Side-chain changes in a minibinder against a DUF5655 domain

The site on the DUF5655 domain-containing protein from the Bacillus subtilis group posed a mixed chemical problem. Its helices, strands and loops placed aliphatic and aromatic side chains among acids, bases and exposed backbone, so a binder had to cover nonpolar surface without stranding polar groups. All structures and binding outcomes here came from computation, not experiment.

Target sequence: MKADGVSESIKTISRQSETIQEVSKEIKVFSEEDHLADKPFDIIELYQQLKEFIFNLDDHISIKPTKLYIAFISNKRNFTDILLLKSGLKVWVNMKKGELHDPEERMRDVSETGHWGNGDYEIFIKDDEHIEYIMGLIKQSYEKNK

Starting binder, a 76-residue helical design: MSAAEEEAILNATYDELRRLARKHLSPQDADLVDELIERLQSTTDDDERDEINVILMLVYRRARRKDAAARRRASQ

Computed backbone of the complex, before any changes:
Amino acid sequence: MKADGVSESIKTISRQSETIQEVSKEIKVFSEEDHLADKPFDIIELYQQLKEFIFNLDDHISIKPTKLYIAFISNKRNFTDILLLKSGLKVWVNMKKGELHDPEERMRDVSETGHWGNGDYEIFIKDDEHIEYIMGLIKQSYEKNK
Amino acid sequence: MSAAEEEAILNATYDELRRLARKHLSPQDADLVDELIERLQSTTDDDERDEINVILMLVYRRARRKDAAARRRASQ
């Protein structure tokens, strides 16, 4: 049973802000199904294909749905996050700037600009055109963080 | 989530969040936004990082709604 979804250190910081307290009340338990429910079928299929490839990396991978994205966890470490949008998937890998071998330069370095997922590299995808290449990038993060 | 909100999320930056927070929220709230962004860099707790990411996104959406309202008033 989850308490309120906000850590004790965040609660301490937020005591000084009505705005942060108000938005923290919007945090609630989310399921994978909550993320899928309002998405077009082709986006759901793309997500499920990517999830299948990710789960094939290791029998002990689990998901953690947040209000914003679905985190993929191995050995208690996040290694990729997937945000489902009606227009596509935004994907982060939990790698620091300079750690990712991405010779086709398909992921964006977001270390300086800000990002809603974990890690310094993100990509937005609308279909499966480069999904095997993207899985190679995700696998690097899995190996780094497992 | 509307198409406009998806576009905003796709293009969001910490600099834009800081700017909107300074413009539309109290100085105390804007300071706490800066503190949360700094906490993202120092925390080793993945659950805390996920919580901060969600909080910052929700604050960003709130600040954007205030900005849109202010822009409508200025255009009258």

Every change was made in the binder, and each mutant was compared with the parent, the best design up to that point.

Computed for L17M + L25E: weaker binding to the target. Methionine in helix 2 kept the leucine's contact with target W116, and loop position 25 remained marginal to target T19. The changed sites explained little, but binder E6 lost its hydrogen bonds to the backbone of target K86 and S87, which may have contributed. The parent was retained.

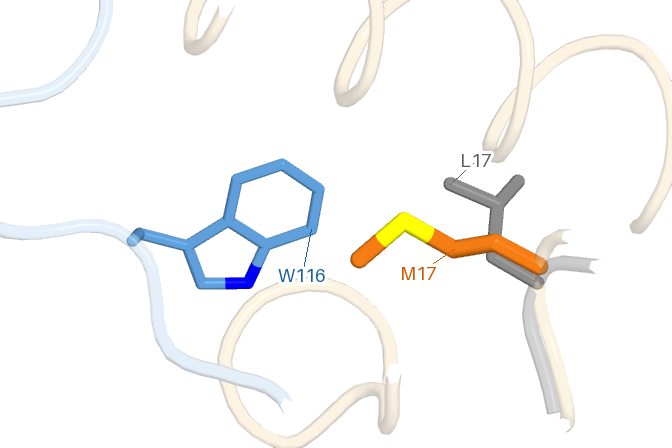
L17M beside target W116, with the old side chain gray, the new one orange and target residues blue. In every panel, a dashed line is a polar contact in that particular model; the text follows the consensus of the predictions, so the two can differ.

The binder was changed by E6A + D15N. What followed for predicted binding was severe impairment, and the mutant was dropped. In helix 1, E6 had rested against target L85 and K86 and hydrogen-bonded to the K86–S87 loop, whereas D15 only grazed target T113. The mutant could not be placed reliably on the target. Removing the carboxylate with nothing to replace it was the likelier cause.

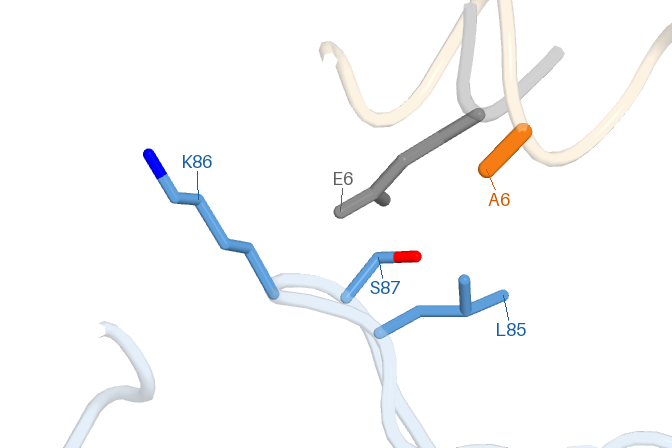
E6A with target L85, K86 and S87.

The modeled complex suggested that A3E + E6M + E48H + M57F tightened binding relative to the parent. M6 only brushed target L85, but E3, one helical turn away, took over the contacts and hydrogen bonds that E6 had made with the target loop. Binder E7 also gained a salt bridge to target K90. In helix 4, H48 still met target I10, and F57 still met target L68 and W116. The loop thus appeared to accept a glutamate from either position. This mutant became the parent.

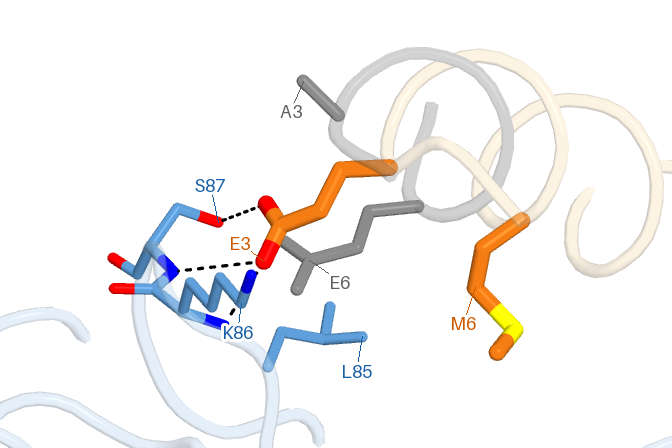
E6M and A3E with target L85, K86 and S87.

Computed for Y14Q + D46F + E51Y + N53K: reduced affinity. Q14 lost the tyrosine's hydrogen bond to the backbone of target H115, and F46 traded a salt bridge with target R77 for contacts including A71 and I73. Y51 reached target S14 and I27, while K53 added a hydrogen bond to target N118. These gains may have been outweighed as binder D50, a turn from the new lysine, lost its salt bridge to target K64. None was kept.

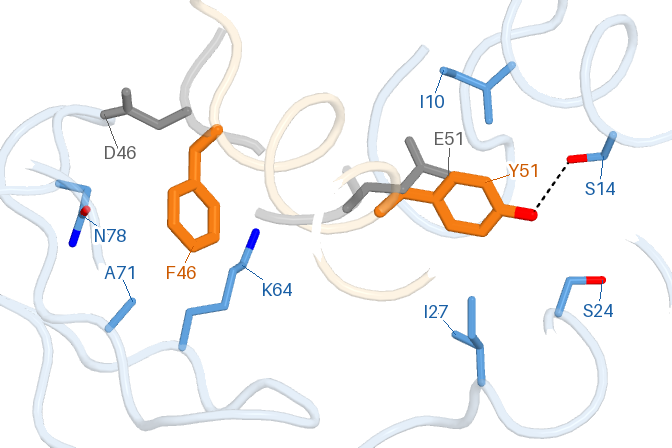
D46F and E51Y with target I10, S14, I27, K64, A71 and N78.

The next changes were Y14Q + L32T + L36E + L56W, with essentially no net effect on predicted binding. Q14 exchanged target H115 for hydrogen bonds along the S111–T113 backbone, and W56 extended from target W116 to G114. In helix 3, T32 largely withdrew from target I13 and I20, while E36 met I13. Gains and losses may have cancelled, and the parent stayed.

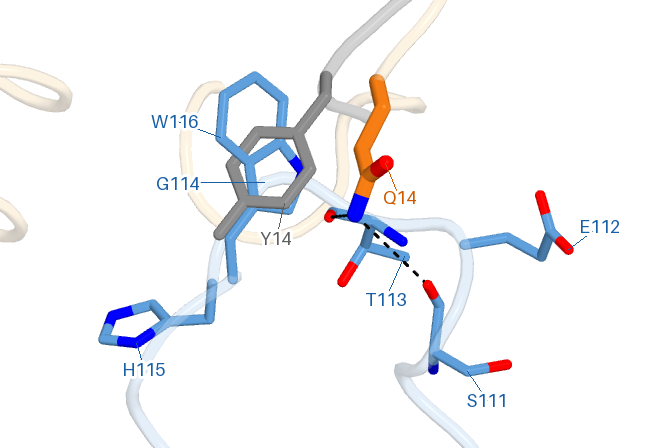
Y14Q with the target segment from S111 to W116.

Modeling suggested that I37V + R39L loosened binding. Position 37 had no consistent target contact with either side chain. L39 lay against target S9 but could not supply the arginine's hydrogen bond to it. That loss, or altered packing within the binder, may have accounted for the result, and neither change was kept.

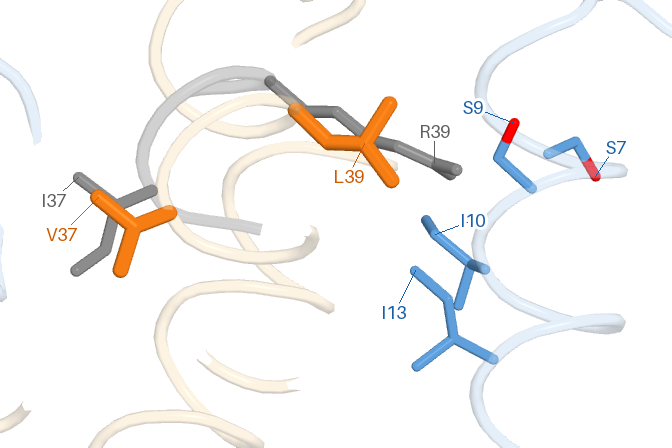
R39L and I37V with target S7, S9, I10 and I13.

Computed for L58S + R61Y: much weaker binding. L58 had spanned target V23, E26 and K67, whereas the small, polar serine reached only V23. Y61 lost the arginine's salt bridge to target E26 and found no steady partner. Helix 4 probably suffered from losing nonpolar cover and charge pairing together, and the mutant was discarded.

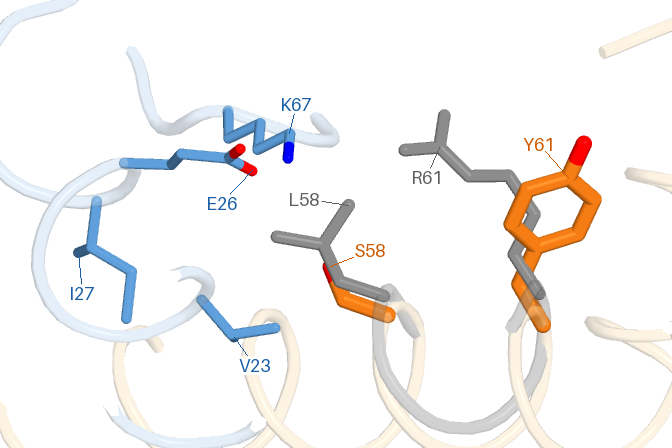
L58S and R61Y with target V23, E26, I27 and K67.

The binder was changed by A12I + E51D + F57Y + R61I. Predicted binding was impaired, leaving the parent in place. I12 lay against target W116 but lost a backbone hydrogen bond to it, and Y57 kept the phenylalanine's partners. The shorter D51 retained target I10 but no longer reached V6. I61 gave up the salt bridge to target E26, a loss shared with the preceding mutant and a plausible contributor.

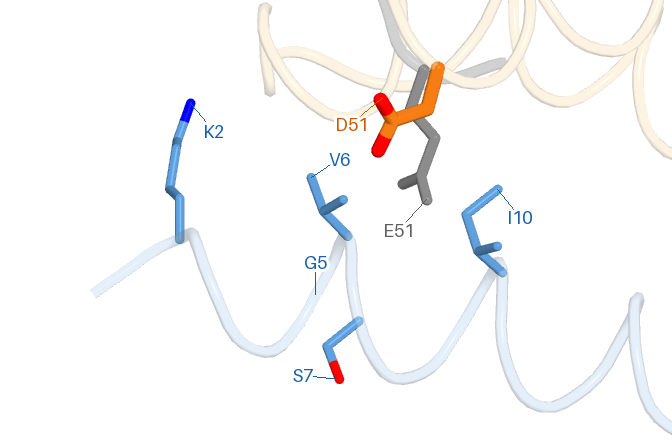
E51D with target V6, S7 and I10.

In the modeled complex, R39K + D47V bound less tightly than the parent, which was retained. K39 kept the positive charge but lost the hydrogen bond to target S9, suggesting that charge alone did not substitute for arginine. V47 could not pair with target K64 as the aspartate had. Either loss could have been responsible.

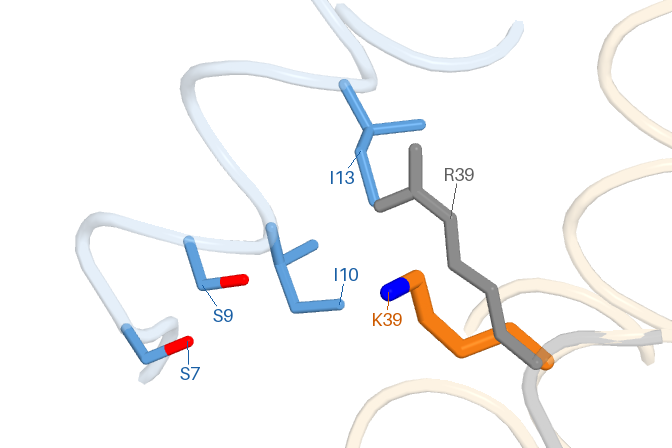
R39K with target S7, S9, I10 and I13.

Computed for L32A + D46S: tighter binding. A32 only skimmed target I13, S17 and I20, which the leucine had contacted, and S46 gave up the salt bridge to target R77 and the hydrogen bond to N78. These losses did not explain the improvement. Smaller side chains may have let the binder settle differently, since binder A12 gained a backbone hydrogen bond with target G114. Both changes were carried forward.

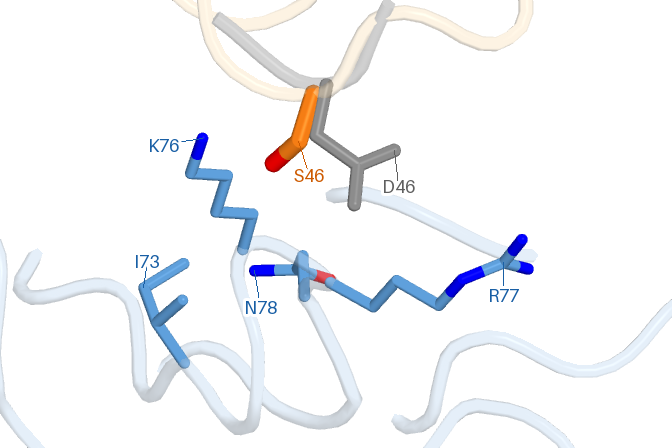
D46S with target I73, K76, R77 and N78.

The new parent was changed by L10I + V33A + E35F + V54I, and a large impairment of binding was predicted. Binder I10 added target L83, F35 added target S9, and I54 added target T66, while A33 lost a marginal contact. Despite this wider coverage, binder E7 lost its salt bridge to target K90 and binder N11 its hydrogen bond to target R108. The β-branched isoleucine may have shifted helix 1, although the size of the drop remained unexplained. Nothing was kept.

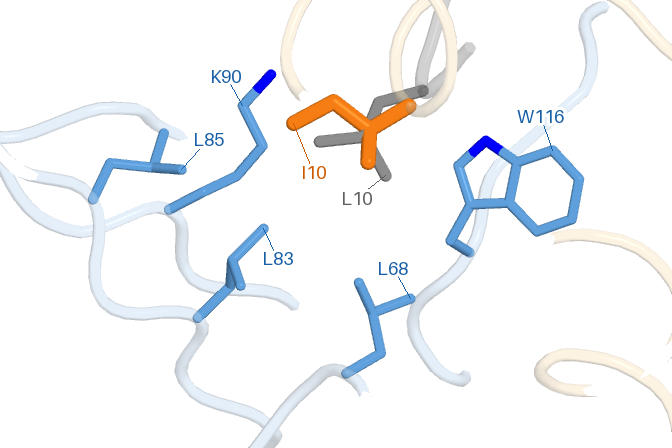
L10I with target L68, L83, L85, K90 and W116.

The model suggested that T13L + L17A + R39I + I55V greatly loosened binding. Loop residue L13 pressed closer to target T113 and G114, but neighboring binder A12 lost its backbone hydrogen bond with G114. A17 lost a slight contact with target W116, I39 lost the hydrogen bond to target S9, and V55 kept target I20 and I27. Shrinking two aliphatic side chains may also have loosened the binder's own core. The parent stayed.

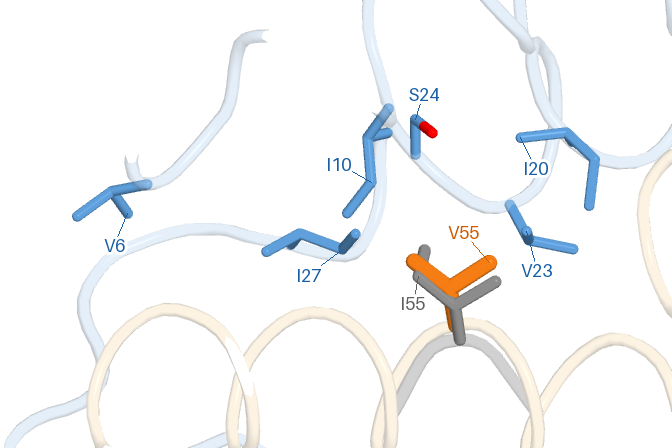
I55V with target V6, I10, I20, V23, S24 and I27.

Computed for R49Y + I55F: weaker binding, so neither was adopted. Y49 replaced a hydrogen bond to target N118 with bonds to H115 and the G117 backbone. F55 spread beyond target I20 and I27 to V6, I10, V23 and S24. The contacts offered no clear explanation, though the rings may have crowded the interface, as binder H48 lost contact with target I10.

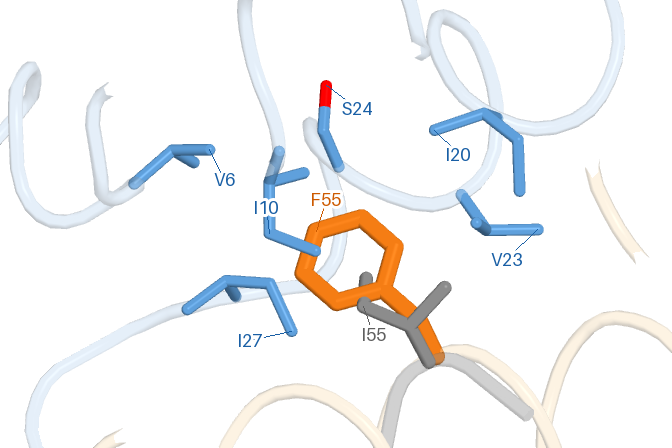
I55F with target V6, I10, I20, V23, S24 and I27.

The binder was changed by H48E + E51R. What followed was an enhancement of predicted binding. E48, a return to the starting residue, hydrogen-bonded to target S7, a role that E51 had held. R51 lay along target V6, I10 and I27 and donated a hydrogen bond to the D4 backbone. Arginine's long aliphatic stem and polar tip plausibly suited this nonpolar patch with its polar rim. The pair entered the parent.

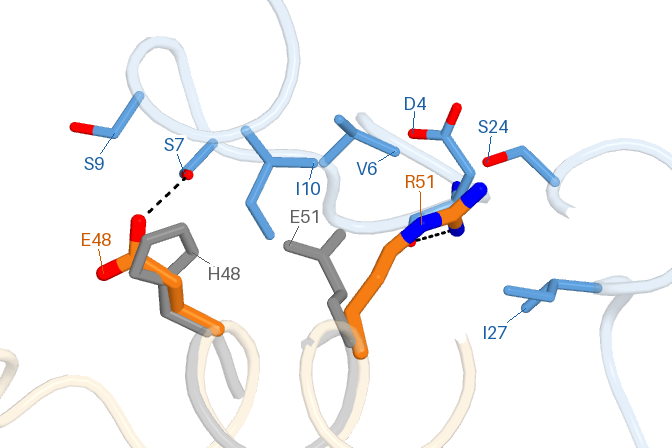
E51R and H48E with target D4, V6, S7, I10 and I27.

The modeled complex suggested that R51E + L56Y loosened binding, and the parent was retained. E51 still met target V6, I10 and I27 but hydrogen-bonded to S7 instead of the D4 backbone. It also placed a second acid one turn from binder E48, where repulsion was possible. Y56 contacted target W116 as the leucine had. The result was consistent with a preference for R51, although the tyrosine could have contributed.

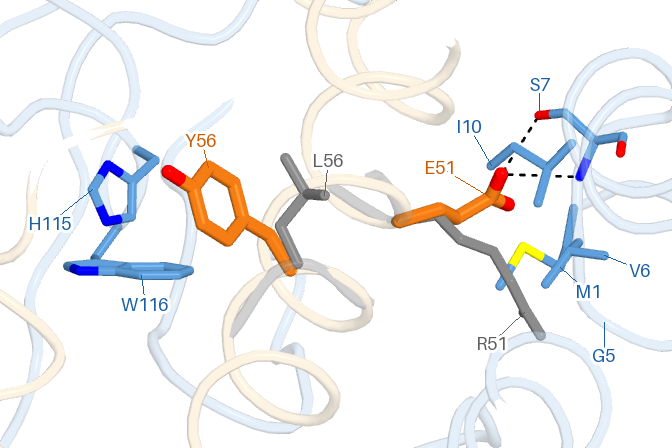
R51E and L56Y with target V6, S7, I10, H115 and W116.

Computed for Y14P + D29E + F57R + R61K: far weaker binding. E29 preserved the hydrogen bonds to target S17 and T19, but K61 failed to sustain the salt bridge to target E26. R57 put a charge against target L68 and W116, where phenylalanine had been. P14 moved from target G114 to W116, and binder I9 and L10 lost contacts with that tryptophan. Proline and arginine may have disrupted its surroundings, and the mutant was dropped.

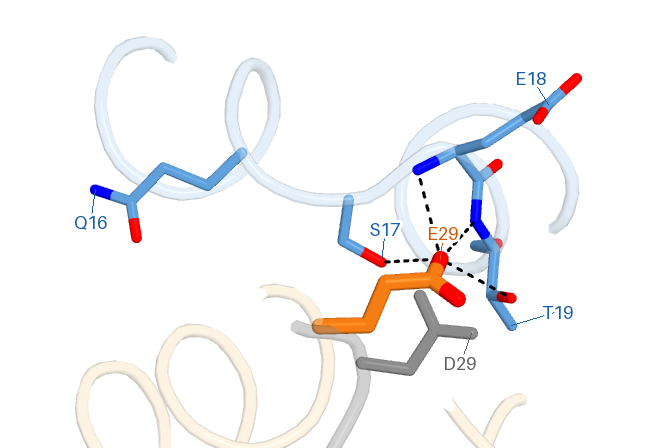
D29E with target Q16, S17, E18 and T19.

The best design overall was the H48E + E51R mutant, which differed from the start by A3E + E6M + L32A + D46S + E51R + M57F. Its interface was modeled with confidence, and its predicted binding was far stronger than that of the start.

Final sequence: MSEAEMEAILNATYDELRRLARKHLSPQDADAVDELIERLQSTTDSDERDRINVILFLVYRRARRKDAAARRRASQ

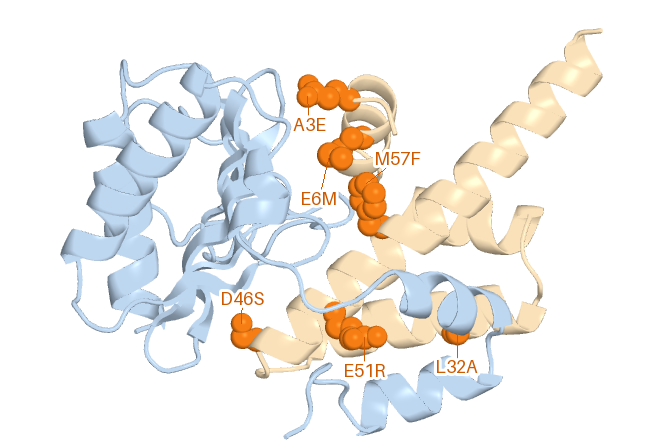
The final complex, with the target pale blue, the binder pale orange and side chains that differ from the start as orange spheres.

Because changes always came in groups, preferences at single positions remained inferences. The predictions favored a nonpolar center, with binder L10, L56 and F57 around target W116, and binder V54, I55 and L58 against the surface formed by target I20, V23, I27 and L68. Around it they favored a glutamate at binder position 3 or 6 for the target K86–S87 loop, binder E7 for target K90, and binder D47 and D50 for target K64. Arginine was preferred at binder position 61 opposite target E26, at 39 beside target S9, and at 51, together with E48, near target D4–I10. Small side chains sufficed at binder positions 32 and 46.

The predictions argued against removing the loop-binding glutamate without a replacement, substituting lysine for R39 or R61, shrinking L58, or placing proline or a positive charge at binder positions 14 and 57 beside target W116. Extra bulk that merely touched more of the target was no reliable route to tighter predicted binding.